# Replacing side chains in a nanobody against a Big-1 domain-containing protein

The target was a Big-1 domain-containing protein from Caldilineaceae.

Target sequence, possibly a single domain: MVTIEVVGRDGRGITGADVQISWSNWTHSTGRTDRNGRVSWNVSGGAGTVYVEGSKVYDGSIWDTVRVHAG

Starting nanobody, numbered sequentially along the chain: QVQLVETGGGLVQAGGSLRLSCAASGNFLRIDQMGWYRQAPGKQRELVAAIKYDGSTHYADSVQGRFTISRDNAKNAVYLQMNSLTPEDTAVYFCNAFVYDYYGPPRYRLYWGQGTQVTVSS

Here is the predicted structure of the unmutated complex.
């Protein structure tokens, strides 16, 4: 299971943010963050790129939980 | 907003061929990746083939050598040539696209088509 946590400048989770992952295996994961700023998928993880609200925020290994800033 | 429309599905005998087409319409800057997925009854949707804007391609092992994905960047369309079909290829085939679009600030979004049925009779 992979979780993305989206935080704002104050370190608090951002609710309702669009999150997309483009995986190195040519697939995608999409979802919206919950009230704690988290979204999860039942996937193994691996290399990929994370987009928040359609903007690239992370590129690298994605395992377990990755914390990213919205802006 | 972007819409994807699949065409070309149908009924075909084992050993036969079909060509699927998917056209994207709407307001967007570019489509970075297009692909075909399929979902058979009782199974999860699986990637069949994908193609990037630069022409690089990826295929599932089960279709390698039988299926060919191609795209026309000017028409914003993707095609799937399916040869040597078997009953195991029976599924609803979905097109998707990873799009850099204009709706609000420019941003990446993933869009899905509604699907087209492919049935391969034994």
């Amino acid at each position: 299971m992979v979780t993305i946590e989206v935080v704002g400048r104050d370190g608090r989770g951002i609710t309702g943010a669009d999150v997309q992952i483009s995986w190195s295996n040519w697939t995608h994961s999409t979802g919206r963050t919950d009230r704690n700023g988290r979204v999860s998928w039942n996937v193994s993880g691996g290399a990929g790129t994370v987009y928040v609200e359609g903007s690239k925020v992370y590129d690298g290994s994605i395992w377990d939980t990755v914390r990213v800033h919205a802006g | 907003q972007v819409q994807l429309v699949e065409t070309g599905g149908g009924l075909v005998q084992a050993g036969g061929s079909l060509r699927l087409s998917c056209a994207a319409s709407g307001n967007f800057l570019r489509i970075d990746q297009m692909g075909w997925y399929r979902q058979a009854p009782g199974k999860q949707r699986e990637l069949v083939a994908a193609i990037k804007y630069d022409g690089s391609t990826h295929y599932a092992d089960s279709v390698q050598g039988r299926f060919t994905i191609s795209r026309d960047n000017a028409k914003n369309a993707v095609y799937l040539q399916m040869n040597s079909l078997t009953p195991e290829d029976t599924a609803v085939y979905f097109c998707n696209a990873f799009v850099y679009d204009y709706y609000g600030p420019p941003r990446y979004r993933l869009y899905w088509g509604q699907g087209t049925q492919v049935t391969v009779s034994s």

All structures and outcomes here were predicted rather than measured, and real binding may differ.

## L29F and Y103S

L29F and Y103S, when placed in the starting nanobody, shifted predicted binding favorably. Neither position 29 in CDR1 nor 103 in CDR3 touched the target steadily before or after, so the contacts did not explain the gain. This mutant became the best design so far, the base for further replacements.

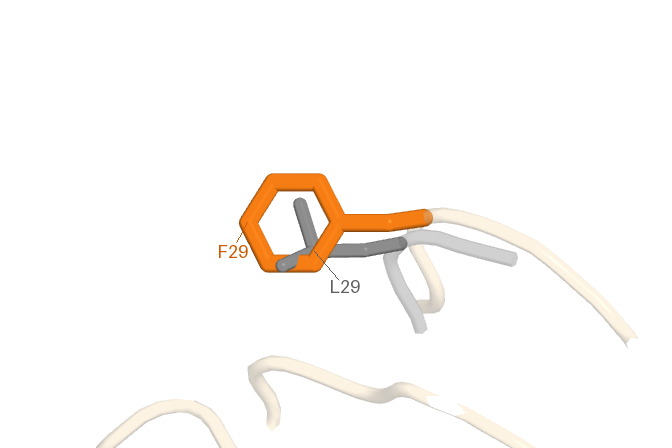
L29F, with the old side chain gray and the new one orange; target residues, blue in close-ups, were too distant to draw. The close-ups each come from a single predicted structure, whose polar contacts are dashed; some don't hold up in repeat predictions, and the text doesn't count them.

## Y108S and L110V

With Y108S and L110V in the binder, predicted binding went down sharply. Both CDR3 positions kept their backbone hydrogen bonds, and the binder's Arg109 even gained a salt bridge to target Asp18. The smaller side chains may have covered target Tyr51, His28 and Thr30 less well. Neither was kept.

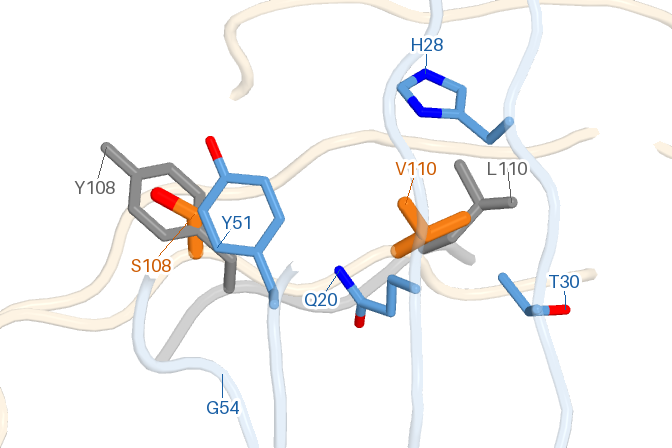
Y108S and L110V beside target Gln20, His28, Thr30, Tyr51 and Gly54.

## A50Y, I51W and R109N

A50Y, I51W and R109N likely made a far poorer binder than the best design so far, with no reliable predicted placement. The binder's Ala50 had rested against target Trp26, while Ile51 and Arg109 had only grazed the target. Two bulky rings may have crowded CDR2, and all three replacements were dropped.

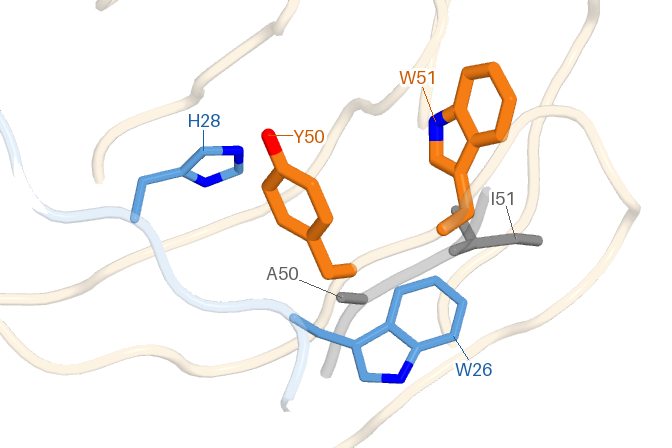
A50Y and I51W near target Trp26 and His28.

## L110A

L110A shifted predicted binding very unfavorably and was discarded. The binder's Leu110 had lain against target His28 and Thr30 while its backbone hydrogen-bonded to Gln20; with alanine, no convincing complex emerged. Alanine can make the same backbone bond, which suggested that leucine's nonpolar bulk mattered.

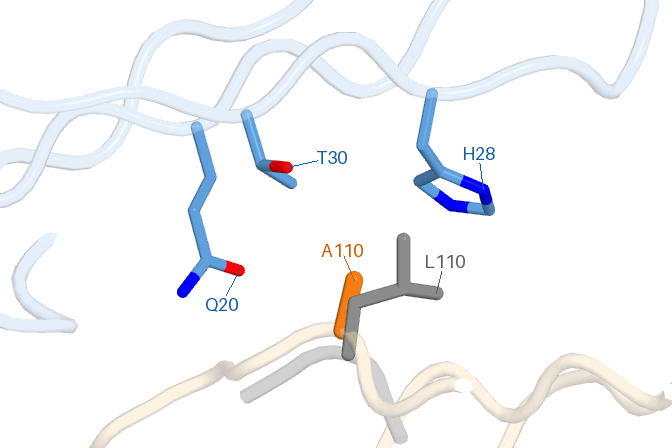
L110A with target Gln20, His28 and Thr30.

## R107Y

When R107Y was made, modelled binding went down, so arginine stayed. Both residues lay against target Gly54, leaving no obvious lost contact. Removing a positive charge near the target's acidic Glu53 was one possible cause.

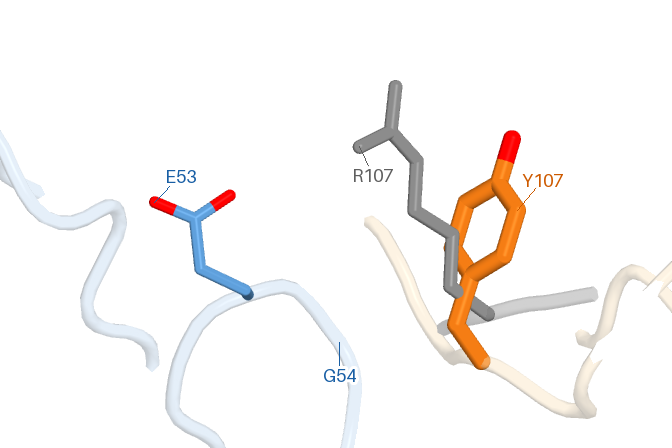
R107Y next to target Glu53 and Gly54.

## A50L, S56I and L110V

A50L, S56I and L110V gave what was predicted to be a much poorer binder, which was set aside. Its position on the target was uncertain. Binder Ser56 had hardly reached target Trp26, but enlarging Ala50 against that ring or shortening Leu110 against target His28 and Thr30 could have spoiled the fit.

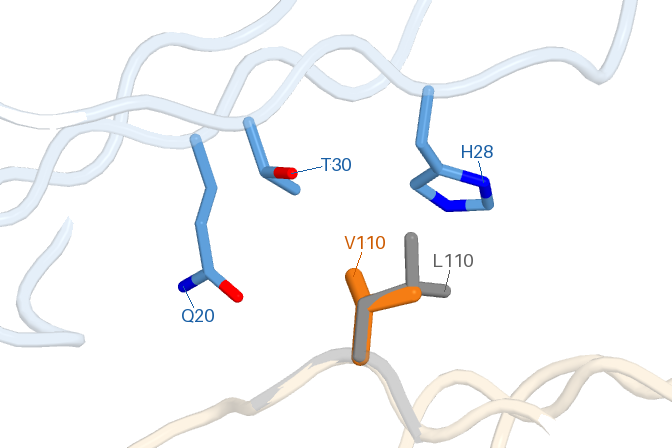
L110V, overlaid on the earlier design's pose, with target Gln20, His28 and Thr30.

## R109W

R109W, placed in the best design so far, shifted predicted binding very favorably. The binder's Arg109 had only brushed target Gln20, whereas tryptophan settled against Asp18, Gln20 and Gly54. Its broad, rigid ring probably covered this surface better than a flexible arginine could. Trp109 was carried forward.

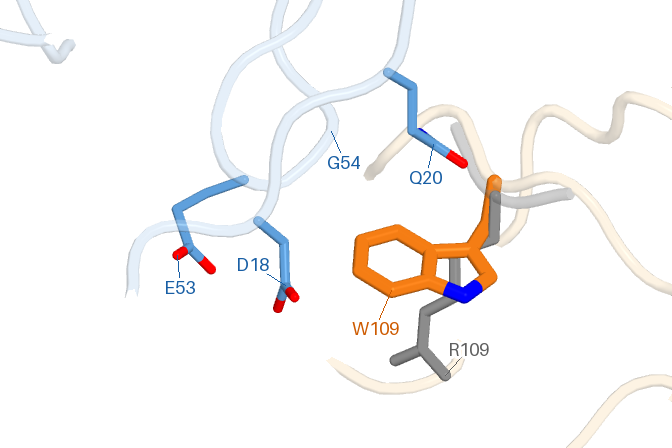
R109W among target Asp18, Gln20, Glu53 and Gly54.

## T57G and Y108R

With T57G and Y108R, expected binding fell steeply, and neither was retained. The contacts offered little explanation: binder position 57 still skimmed target Trp26, and 108 still met target Tyr51 and made its backbone bonds. Arginine may have been a poor substitute for an aromatic ring, or glycine may have loosened CDR2.

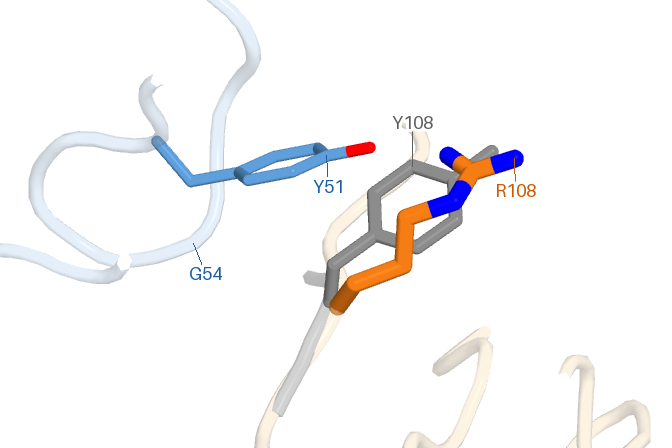
Y108R beside target Tyr51 and Gly54.

## S56T and L110M

S56T and L110M made a far poorer binder in the prediction, with no dependable pose, and were dropped. Binder Ser56 had been marginal to the interface, so flexible methionine perhaps fitted target His28 and Thr30 less well than branched leucine, though the two effects were not separated.

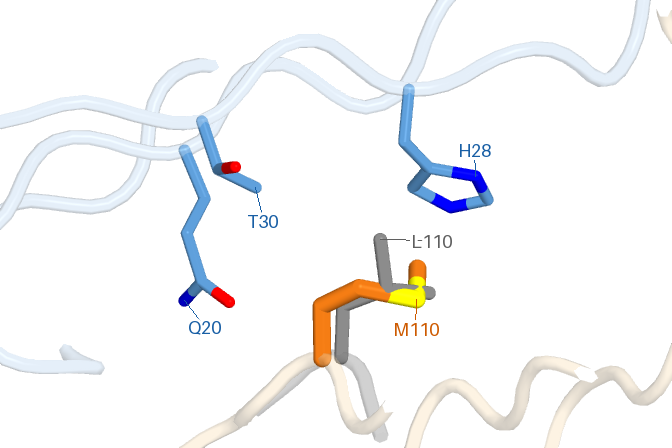
L110M near target Gln20, His28 and Thr30.

## Y108D and W109R

Y108D and W109R moved predicted binding far in the unfavorable direction, and the nanobody could not be placed reliably. The pair removed the binder rings that had covered target Tyr51, Asp18 and Gln20, plausibly costing much of CDR3's packing. Both rings stayed in the best design so far.

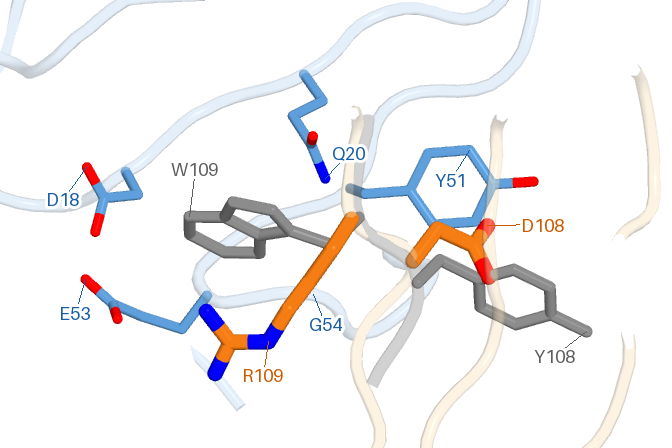
Y108D and W109R, overlaid on the earlier design's pose, with target Asp18, Gln20, Tyr51, Glu53 and Gly54.

## S56P, F98Y and R107K

After S56P, F98Y and R107K, computed binding dropped sharply, and the mutant was not kept. Binder Pro56 met target Trp26, and Lys107 added hydrogen bonds to target Glu53 and Ser55. Binder Tyr98 hydrogen-bonded to target His28 but lost phenylalanine's contact with target Tyr51.

Meanwhile, binder Tyr108 and Trp109 lost contacts with target Gln20, and Leu110 left target Thr30. The added hydroxyl at 98 may have nudged CDR3 out of position.

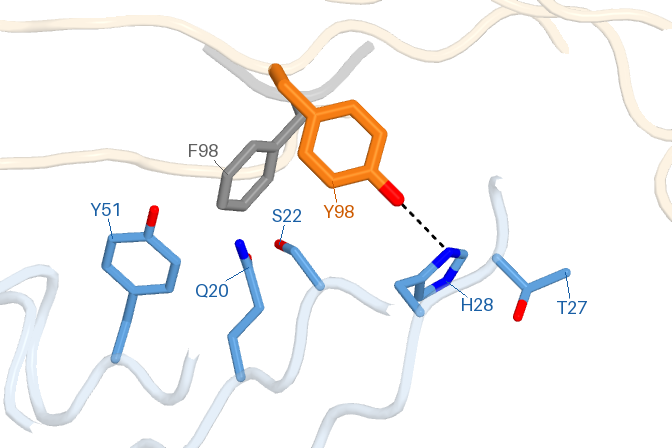
F98Y among target Gln20, Ser22, Thr27, His28 and Tyr51.

## K52I, F98W and L110H

K52I, F98W and L110H were expected to make a much poorer binder, and gave no trustworthy complex. The old side chains had touched target Trp26, His28, Thr30 and Tyr51. An oversized ring at 98, a polar one at 110 or the lost charge at 52 could each have hurt. None was adopted.

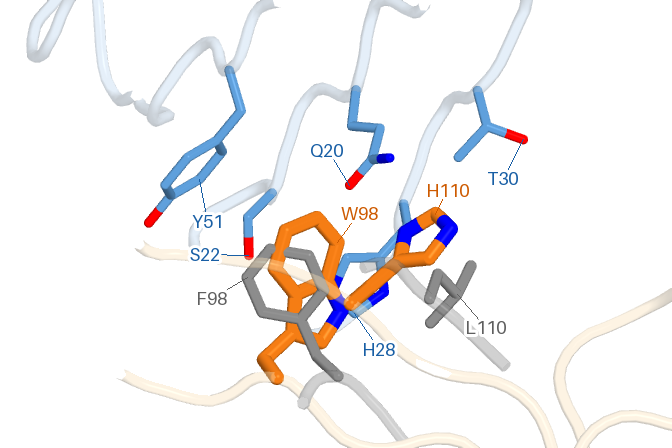
F98W and L110H with target Gln20, Ser22, His28, Thr30 and Tyr51.

## F28I, K52R and R107K

F28I, K52R and R107K shifted predicted binding favorably, and all were carried forward. Binder position 28 had no steady target contact either way, and Arg52 leaned on target Trp26 as lysine had. Lys107 stayed against target Gly54 and added hydrogen bonds to the target's Glu53 backbone and to Ser55. Those bonds plausibly helped, although R107K was never tested alone.

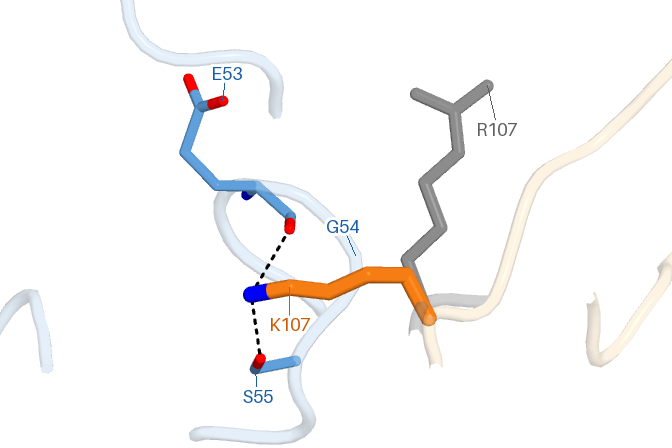
R107K beside target Glu53, Gly54 and Ser55.

## S56N, K107E and L110I

With S56N, K107E and L110I, predicted binding went far down, and the mutant was discarded. Binder Asn56 remained peripheral, and Ile110 kept leucine's contacts while adding packing against target Gln20. Glu107 lost lysine's hydrogen bonds and scarcely reached target Gly54, perhaps repelled by target Glu53. Isoleucine's different shape may also have contributed.

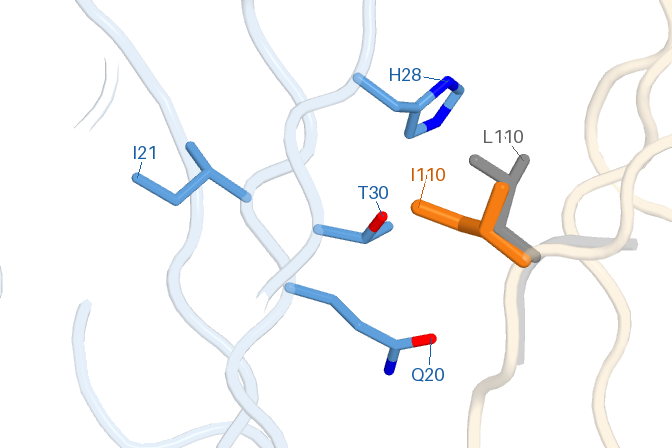
L110I near target Gln20, Ile21, His28 and Thr30.

## Q33M, H58W and K107S

Q33M, H58W and K107S gave a binder predicted to be on par with the best design so far, which stayed unchanged. Binder Met33 traded a hydrogen bond to target Trp26's backbone for packing, and Trp58 touched that residue as histidine had. Ser107 still met target Gly54 but lacked lysine's hydrogen bonds. Gains and losses may have cancelled.

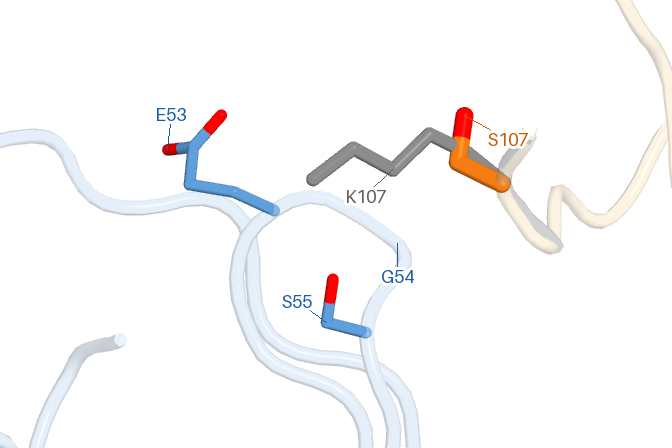
K107S with target Glu53, Gly54 and Ser55.

## I51Y and F98K

I51Y and F98K shifted modelled binding very unfavorably and were not kept. The binder's position 51 still only grazed target Trp26. Lys98 hydrogen-bonded to target Ser22 and Tyr51 but lost phenylalanine's packing against His28. Binder Trp109 also left target Asp18 and Gln20, and Leu110 lost its backbone bond, suggesting that a charge at 98 unsettled CDR3.

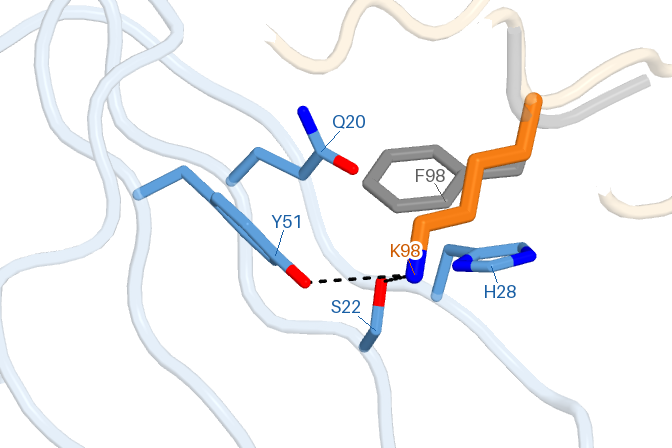
F98K among target Gln20, Ser22, His28 and Tyr51.

## What this target wants from a binder

The overall best design combined F28I, L29F, K52R, Y103S, R107K and R109W, and was predicted to bind far better than the start.

Final sequence: QVQLVETGGGLVQAGGSLRLSCAASGNIFRIDQMGWYRQAPGKQRELVAAIRYDGSTHYADSVQGRFTISRDNAKNAVYLQMNSLTPEDTAVYFCNAFVYDYSGPPKYWLYWGQGTQVTVSS

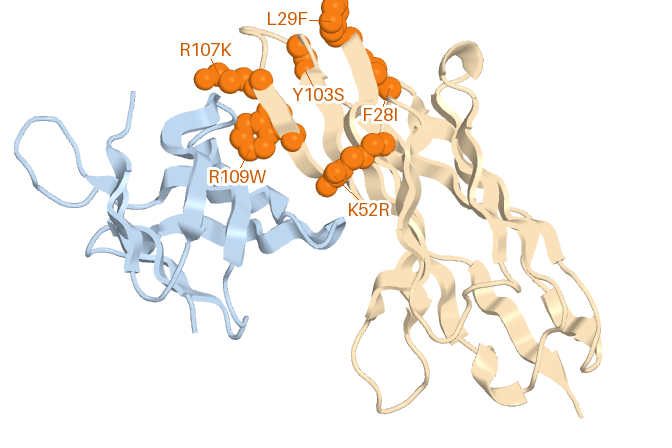
The final complex, with the target pale blue, the binder pale orange and side chains that differ from the start as orange spheres.

The predictions favored a CDR3 with large, mostly nonpolar side chains: Phe98 against target His28 and Tyr51, Tyr108 against target Tyr51, Trp109 across target Asp18, Gln20, Glu53 and Gly54, and Leu110 against target His28 and Thr30. Backbone hydrogen bonds to target Gln20 and Gly54 accompanied this packing. The evidence was cleanest for Trp109 and Leu110, each isolated by a single replacement.

At binder position 107, the predictions leaned toward a positive side chain, with lysine supplying hydrogen bonds, though serine was tolerated in one combination. Around target Trp26, the favored design held Gln33, Leu47, a small Ala50, Arg52 and His58.

The predictions disfavored tyrosine or glutamate at 107, and every mutant that enlarged binder Ala50 or replaced Phe98, Tyr108 or Leu110, although most carried other changes too. New hydrogen bonds did not rescue mutants that lost CDR3 packing.